An antibody Fv against a Geodermatophilus antibiotic biosynthesis monooxygenase

The starting design is an antibody Fv that sits across a largely helical face of an antibiotic biosynthesis monooxygenase from Geodermatophilus. All structures and binding outcomes described here come from computation, with nothing measured at the bench.

Target: MSTAILINCFEVAPDQDERFLTLWKQADELLRSRGGYRSTCLHKALGPQARFRYINVAELDAVETWQSIVSSPGFGAIAEQMRQFQPSPGLYAVEISHTVPSTEPA

Starting design: VH: QVQLQESGPGLVKPSETLSLTCTVSGGSVRELFVYYGWIRQPPGKGLEWIGSIFSSGNTHYNPSLKSRVTISVDTSKNQFSLKMNSMTAADTAVYYCARNKVGEDFWEFLDNLNAFAYWGQGTLVTVSS VL: QSALTQPPSVSGAPGQRVAISCTGSSAEIGSGYRLHWYQQLPRTAPKLLIYGNTYRPSGVPDRFSGSQSGTSASLVITGLQPEDEADYFCQSFDFNTMVSVFGTGTKVTVL

Co-folded model of the target and the binder:
Amino acid sequence: MSTAILINCFEVAPDQDERFLTLWKQADELLRSRGGYRSTCLHKALGPQARFRYINVAELDAVETWQSIVSSPGFGAIAEQMRQFQPSPGLYAVEISHTVPSTEPA
Amino acid sequence: QVQLQESGPGLVKPSETLSLTCTVSGGSVRELFVYYGWIRQPPGKGLEWIGSIFSSGNTHYNPSLKSRVTISVDTSKNQFSLKMNSMTAADTAVYYCARNKVGEDFWEFLDNLNAFAYWGQGTLVTVSS
Amino acid sequence: QSALTQPPSVSGAPGQRVAISCTGSSAEIGSGYRLHWYQQLPRTAPKLLIYGNTYRPSGVPDRFSGSQSGTSASLVITGLQPEDEADYFCQSFDFNTMVSVFGTGTKVTVL
Repeated sequence: MSTAILINCFEVAPDQDERFLTLWKQADELLRSRGGYRSTCLHKALGPQARFRYINVAELDAVETWQSIVSSPGFGAIAEQMRQFQPSPGLYAVEISHTVPSTEPA
Repeated sequence: QVQLQESGPGLVKPSETLSLTCTVSGGSVRELFVYYGWIRQPPGKGLEWIGSIFSSGNTHYNPSLKSRVTISVDTSKNQFSLKMNSMTAADTAVYYCARNKVGEDFWEFLDNLNAFAYWGQGTLVTVSS
Repeated sequence: QSALTQPPSVSGAPGQRVAISCTGSSAEIGSGYRLHWYQQLPRTAPKLLIYGNTYRPSGVPDRFSGSQSGTSASLVITGLQPEDEADYFCQSFDFNTMVSVFGTGTKVTVL
């Protein structure tokens, strides 16, 4: 199986950053404890006009990793607390990928 | 359409182990975002959840039965099974296997968790000396 | 282990409204839980009627509705019909433990 990309978008008011990050860190700890978790990057919006103040991109070994996480004790409780931030997790595969080389003098 | 069929002995002696099998047809036990359960119903009485198994392999049991119950999957036969040790007359019941499939929508999955949309016909297991 | 309490029976005439309560302790119903409801016709397997507190699976008539508040949940049948005579069970699911508990069951009689 190819790796699976978990992308989750969050709507968070600026005065709720600390509460959101606390909950996110609890979810992140659970994810890492399951194995098959390769990486995660939580992105914060640079400006106030972005629809999602936070976007998480995680690389999982397989779709089965996500299924194991969501069917484990405690995950649903954290997810319910996060519902106030309207999470929209989804699994993706890389469809197209390019890397642009740096520009260097000849 | 997915169909479920329980099979196993109808009569078990006290202290022996019950083994039941649920055969899945029209779908795969390895199908993603699917889970299976065992539920029993003593004659004329209510339903009791025994346990559930997810396609991930995660298995969860009724705490009052956990010490003597094992639920497992045989992917080569497209079956899942219930093993229950130390049977007593109180274990006489109709045993159902059940299933639910939910879409990939995360919130729909959470709202459906451990609900069972598809059921077998049930099989009566009598524990008698 | 706690059971969810339901009235043993309720009855109504055709066309009437009946309600079935499902009551637990705070540990059995609440924000970390989901409620599901089943109909069981005589000599048949249970049929999922309501999941996730309020949602109806495809094919379930809209005269069946579910709700949840605090430590209590309710199934309401409006426009009661003779084929609704059956046993009805609630089921709670706890996200923290992944454990489910069924209610004691309610027999609906259509007069």

Residues are numbered sequentially along each chain. Heavy-chain L32 and F33, in CDR-H1, lie against the target helix around V63 and Q67. CDR-H2 follows that helix to target S68, S71 and the P73 loop. In CDR-H3, heavy-chain F106, W107 and F109 cover a mostly hydrophobic patch that includes target W66, V70, F75, A79, P87 and P89, while CDR-L3 runs along the target backbone at G74. At the edge, heavy-chain D111 forms a salt bridge with target R83, and light-chain R34 forms one with target E80. Each variant is built on and compared with the parent, meaning the best design up to that point.

1. Heavy-chain F106L/W107Y leaves predicted binding about the same. Leucine at 106 keeps target W66, F75 and P89 and exchanges A79 for V70. Tyrosine covers the same target residues as the tryptophan, with its hydrogen bond moving from the backbone of P87 to that of A79. The patch seems to accept somewhat smaller side chains that still cover it. The starting design remains the parent.

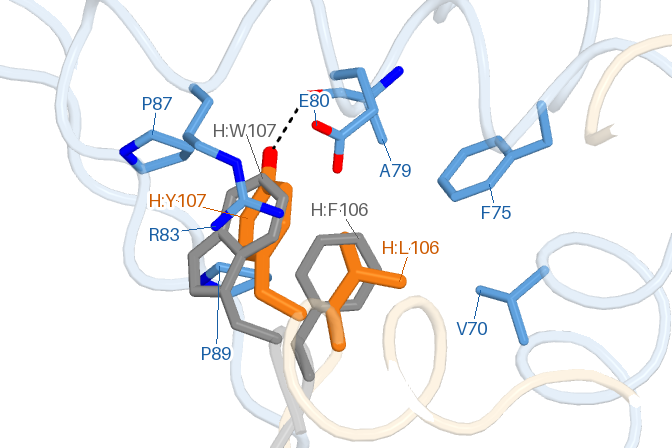
Heavy-chain F106L/W107Y near target V70, F75, A79, R83, P87 and P89, with old side chains in gray, new ones in orange and target residues in blue. In every panel, a dashed line is a polar contact in that particular model; only those that persist from model to model count as bonds in the text.

2. With heavy-chain F54I/N58T, computed binding hardly moves. Position 54 shifts its contact from target S71 to Q67. The shorter threonine at 58 only grazes target S68, giving up the asparagine's hydrogen bonds to S68 and S71. Exposed hydrogen bonds are often worth little because water can replace them, which may be the case here. Neither mutation is kept.

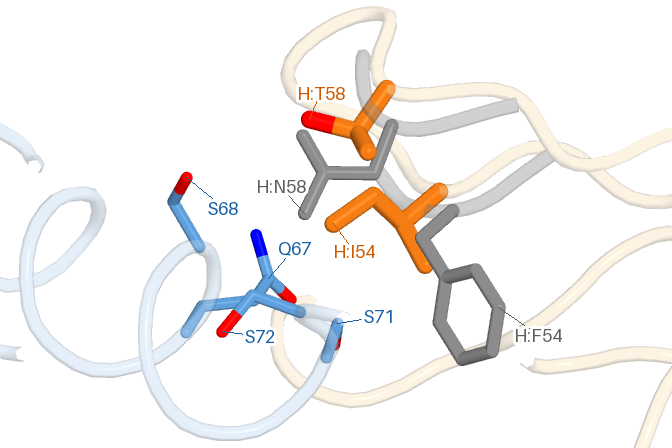
Heavy-chain F54I/N58T beside target Q67, S68, S71 and S72.

3. Heavy-chain W107F with light-chain N96Q is expected to make no real difference. Phenylalanine still rests against target R83 and P87, but it loses A79 and has no donor for the hydrogen bond to the P87 backbone. Glutamine at light-chain 96 preserves the main-chain bond to target G74. An aromatic face at heavy-chain 107 appears to be enough, and the parent stays.

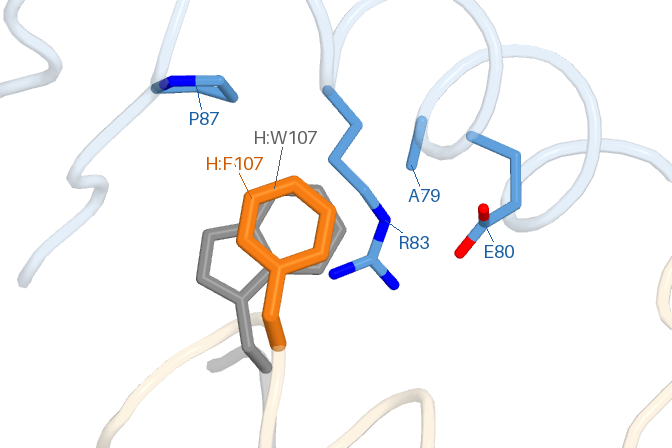
Heavy-chain W107F next to target A79, E80, R83 and P87.

4. Heavy-chain S56G with light-chain F95L is predicted to bind more tightly. Glycine only skims the target helix where serine had rested on Q67 and S68. Leucine at light-chain 95 keeps target G76 and trades E80 for A77, although its backbone bond to G74 drops out in this model. Heavy-chain N58 also gains a hydrogen bond to the target's own R34. Smaller side chains may let the loops settle better against the helices, but the two contributions cannot be separated. This variant becomes the parent.

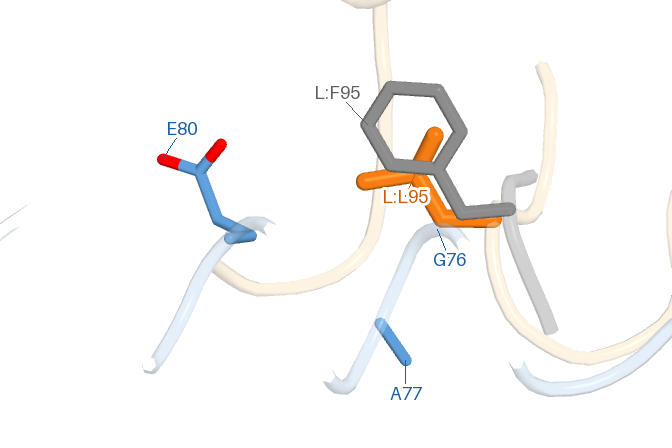
Light-chain F95L against target G76, A77 and E80.

5. Heavy-chain H60D/L110Y with light-chain N96T gives a large predicted loss. Histidine 60 had lain on target P73 and donated a hydrogen bond to the S71 backbone. Aspartate has no ring, cannot donate to a carbonyl and scarcely reaches P73, and heavy-chain N58 loses its bonds to the target backbone as well. Tyrosine 110 makes more contact than leucine did, including a bond to the backbone of target V70, but heavy-chain F106 loses V70. Light-chain T96 keeps the G74 bond. The aspartate is a plausible cause, though the other two mutations are not cleared. All three are discarded.

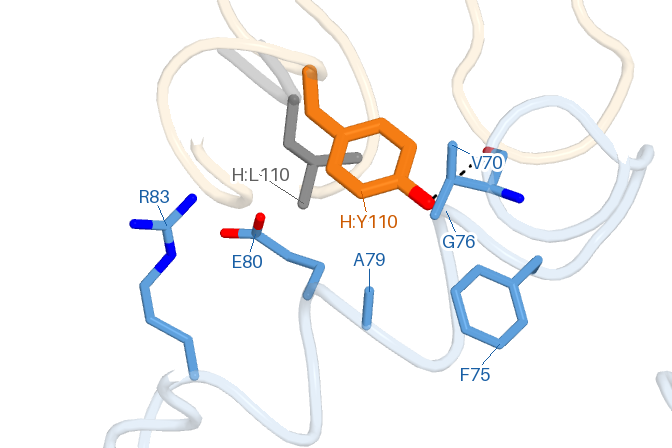
Heavy-chain L110Y among target V70, F75, G76, A79, E80 and R83.

6. Computed binding stays roughly level with heavy-chain F33M/D111E. Methionine gives up the phenylalanine's contact with target W66, and its backbone hydrogen-bonds to Q67. Glutamate holds the salt bridge to target R83 and, like aspartate, sits close to the like charge of E80. Either acid seems able to do this job. The parent is unchanged.

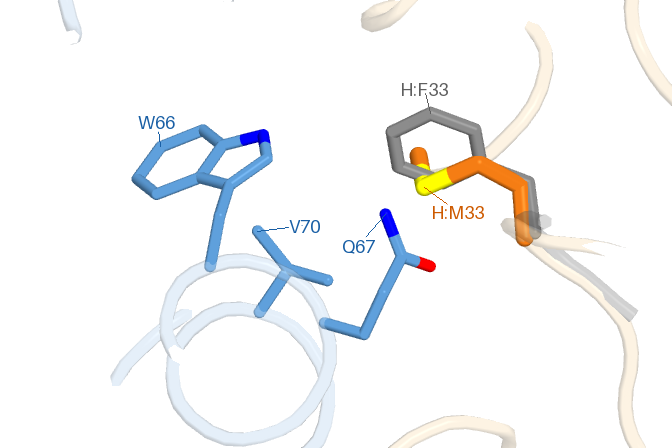
Heavy-chain F33M near target W66, Q67 and V70.

7. Light-chain L95I/N96I is expected to be a weaker binder. The contacts do not explain it, since position 95 still meets target G76 and A77 and position 96 still bonds to G74. Isoleucine branches next to the backbone, and two in a row may strain a loop that binds through its main chain. The pair is dropped.

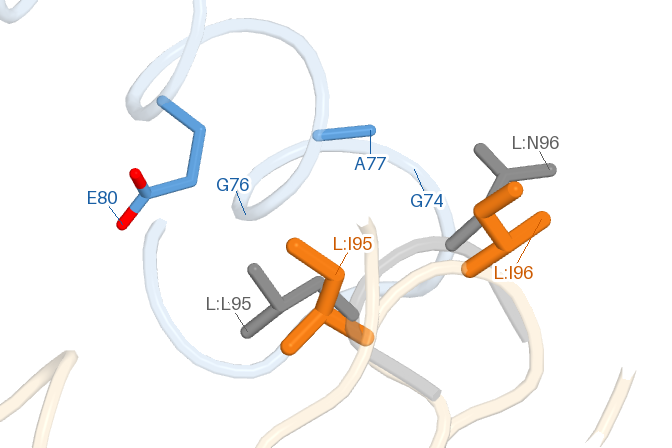
Light-chain L95I/N96I alongside target G74, G76, A77 and E80.

8. Light-chain N96I/M98W is predicted to bind more weakly. The flexible methionine had stretched along target S71, S72 and P73, whereas the rigid indole engages only S71, despite adding a hydrogen bond to its backbone. Isoleucine 96 keeps the G74 bond and also touches target A77. Lost coverage of the loop could be responsible, but N96I is shared with the previous variant and is equally suspect. Neither is retained.

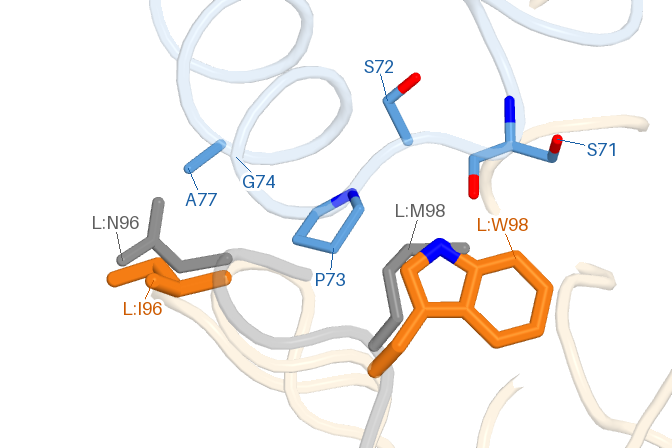
Light-chain N96I/M98W by target S71, S72, P73, G74 and A77.

9. For heavy-chain L32Y/N112Q, computed binding goes up. Tyrosine keeps the leucine's contacts with target V63 and Q67 and is long enough to reach L91 on a strand, extending the hydrophobic footprint. Nearby contacts shift, with heavy-chain F33 picking up target V70 and L110 picking up F75, while F106 lets go of V70 and A79. Position 112 has no persistent target contact before or after. The tyrosine is therefore the easier explanation, although glutamine could act through the shape of CDR-H3. Both mutations enter the parent.

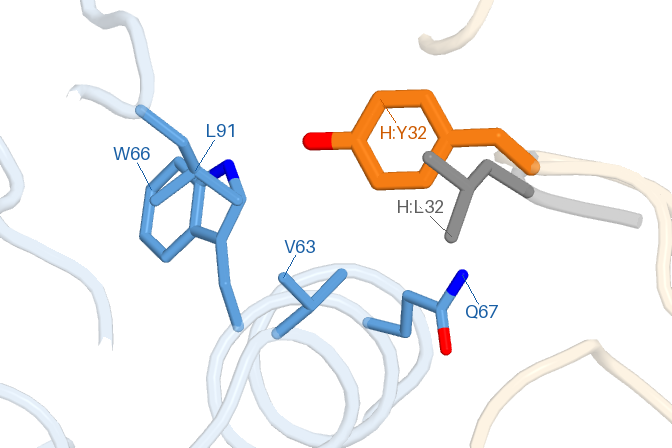
Heavy-chain L32Y with target V63, W66, Q67 and L91.

10. Heavy-chain G56S with light-chain S31T is expected to hurt. The restored serine touches target Q67 and S68 and hydrogen-bonds to S71, so locally it looks better than glycine. However, heavy-chain Y32 loses target L91. Light-chain 31 stays clear of the target with either side chain. Taken with variant 4, this suggests that glycine at 56 lets the heavy chain seat better, though it is never tested alone. The parent keeps its glycine.

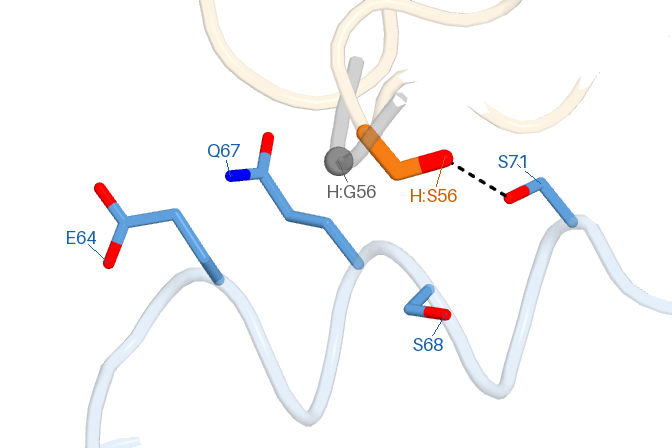
Heavy-chain G56S facing target E64, Q67, S68 and S71.

11. With heavy-chain N100P/F109Y and light-chain P57A, computed binding goes down sharply. Tyrosine 109 keeps the contact with target V70 and adds a bond to its backbone, and the other two positions make no lasting target contact. Elsewhere, heavy-chain L110 loses target F75, and light-chain L95 loses A77 and the G74 bond it had recovered in the parent. Proline restricts the backbone and removes an amide hydrogen, so placing one at the base of CDR-H3 may distort the loop, although removing the light-chain proline could matter too. The variant is set aside.

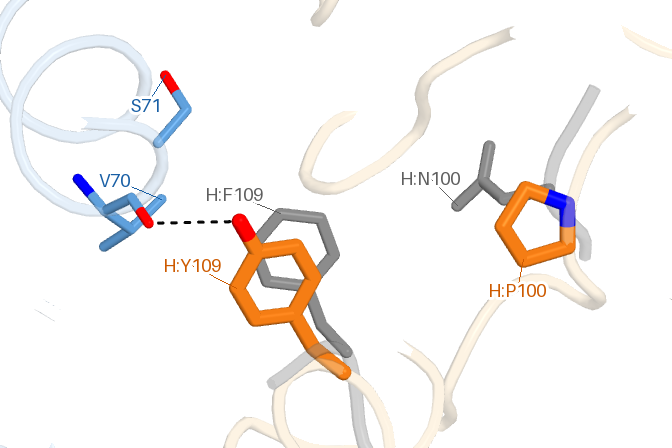
Heavy-chain N100P/F109Y, with target V70 and S71.

12. Heavy-chain D111N with light-chain S31D brings a predicted loss. Asparagine is about the size of aspartate but neutral, so the salt bridge to target R83 shrinks to a glancing contact. Removing the repulsion from target E80 does not appear to compensate. Since glutamate was tolerated, the charge is probably what counts at 111, with the caveat that the new light-chain aspartate could act indirectly. The parent stands.

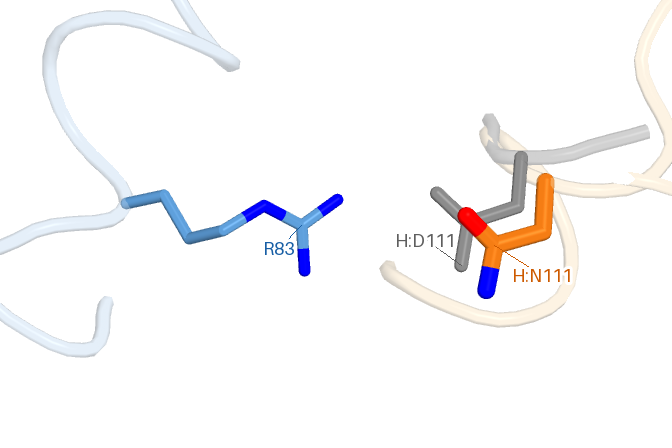
Heavy-chain D111N opposite target R83.

13. Heavy-chain F33L/H60Y/F109Y is expected to be a stronger binder. Tyrosine 60 does what histidine did, bonding to the target S71 backbone and lying on P73, with a larger ring. Tyrosine 109 stays on target V70, which makes it an unlikely sole cause of the loss in variant 11. Leucine 33 withdraws from target W66 and only brushes Q67 and V70. Meanwhile heavy-chain Y32 gains both packing and a hydrogen bond with W66, and F106 returns to V70. The smaller residue at 33 may make room for its neighbours, but the gain belongs to the three mutations together. All are carried forward.

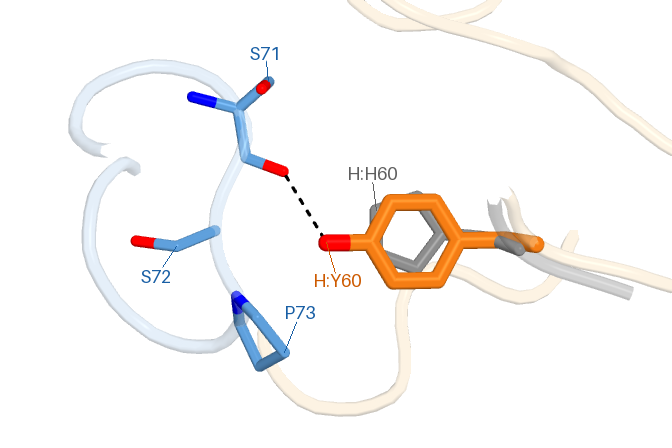
Heavy-chain H60Y at target S71, S72 and P73.

14. Heavy-chain F54K with light-chain M98L is predicted to bind far more weakly. The model cannot place this Fv reliably on the target, so there are no new contacts to read. In the parent, F54 and M98 both rest against target S71, and the methionine continues along S72 and P73. Putting a charge on this uncharged surface while shortening the methionine may undermine the same anchor from both sides. Neither mutation is adopted.

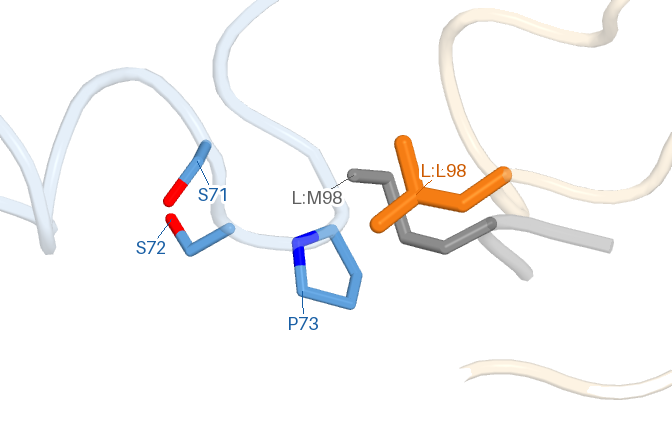
Light-chain M98L with target S71, S72 and P73.

15. Heavy-chain Y60F/L110I gives no clear predicted change. Phenylalanine stays on target P73 but, without the hydroxyl, loses the bond to S71. Isoleucine keeps target F75 and adds A79, while heavy-chain F106 loses W66 and V70. Unless these shifts offset one another, the ring at 60 seems to matter more than its hydrogen bond. The parent is retained.

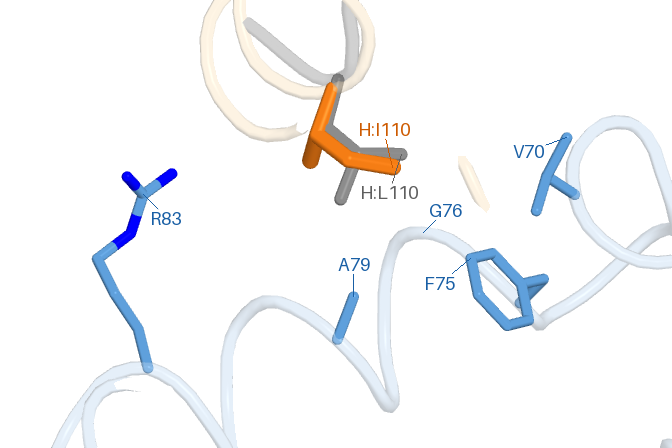
Heavy-chain L110I near target V70, F75, G76, A79 and R83.

The best design overall is variant 13, which carries heavy-chain L32Y/F33L/S56G/H60Y/F109Y/N112Q and light-chain F95L. It is predicted to bind much more tightly than the starting design, and its interface is modelled with confidence.

Final design: VH: QVQLQESGPGLVKPSETLSLTCTVSGGSVREYLVYYGWIRQPPGKGLEWIGSIFSGGNTYYNPSLKSRVTISVDTSKNQFSLKMNSMTAADTAVYYCARNKVGEDFWEYLDQLNAFAYWGQGTLVTVSS VL: QSALTQPPSVSGAPGQRVAISCTGSSAEIGSGYRLHWYQQLPRTAPKLLIYGNTYRPSGVPDRFSGSQSGTSASLVITGLQPEDEADYFCQSFDLNTMVSVFGTGTKVTVL

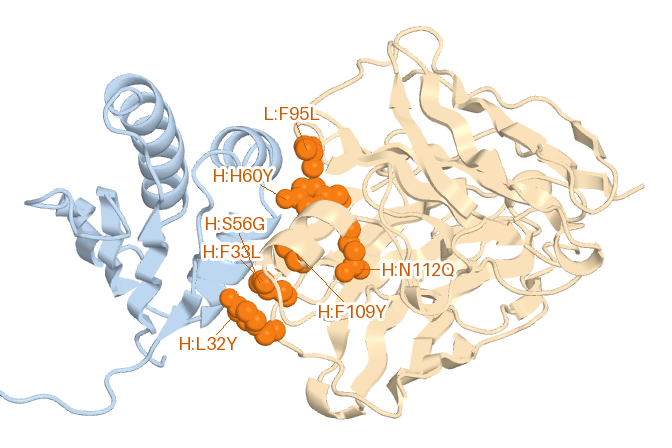
The whole final complex, with the target in pale blue, the binder in pale orange and side chains that differ from the start as orange spheres.

For this target, the predictions favor broad aromatic and hydrophobic coverage, with the reservation that every variant changed more than one residue. Heavy-chain Y32 spans target V63, W66, Q67 and L91, with a smaller leucine beside it at 33. Heavy-chain 106, 107, 109 and 110 cover the patch from target V70 and F75 to P87 and P89, with some latitude: phenylalanine or leucine at 106, aromatics at 107 and 109, and leucine or isoleucine at 110. The target's S71 to P73 stretch is best met by a ring at heavy-chain 60, a hydrophobe at heavy-chain 54 and methionine at light-chain 98. Glycine at heavy-chain 56 and leucine at light-chain 95 are favored where the loops run close to the helices. Heavy-chain 111 should stay acidic for target R83, next to the untested pairing of light-chain R34 with target E80.

The predictions argue against charges at heavy-chain 54 or 60, proline at heavy-chain 100, isoleucine or threonine at light-chain 96, and tryptophan or leucine at light-chain 98. Extra hydrogen bonds are a poor guide on this surface, since several variants gain them and still lose predicted affinity.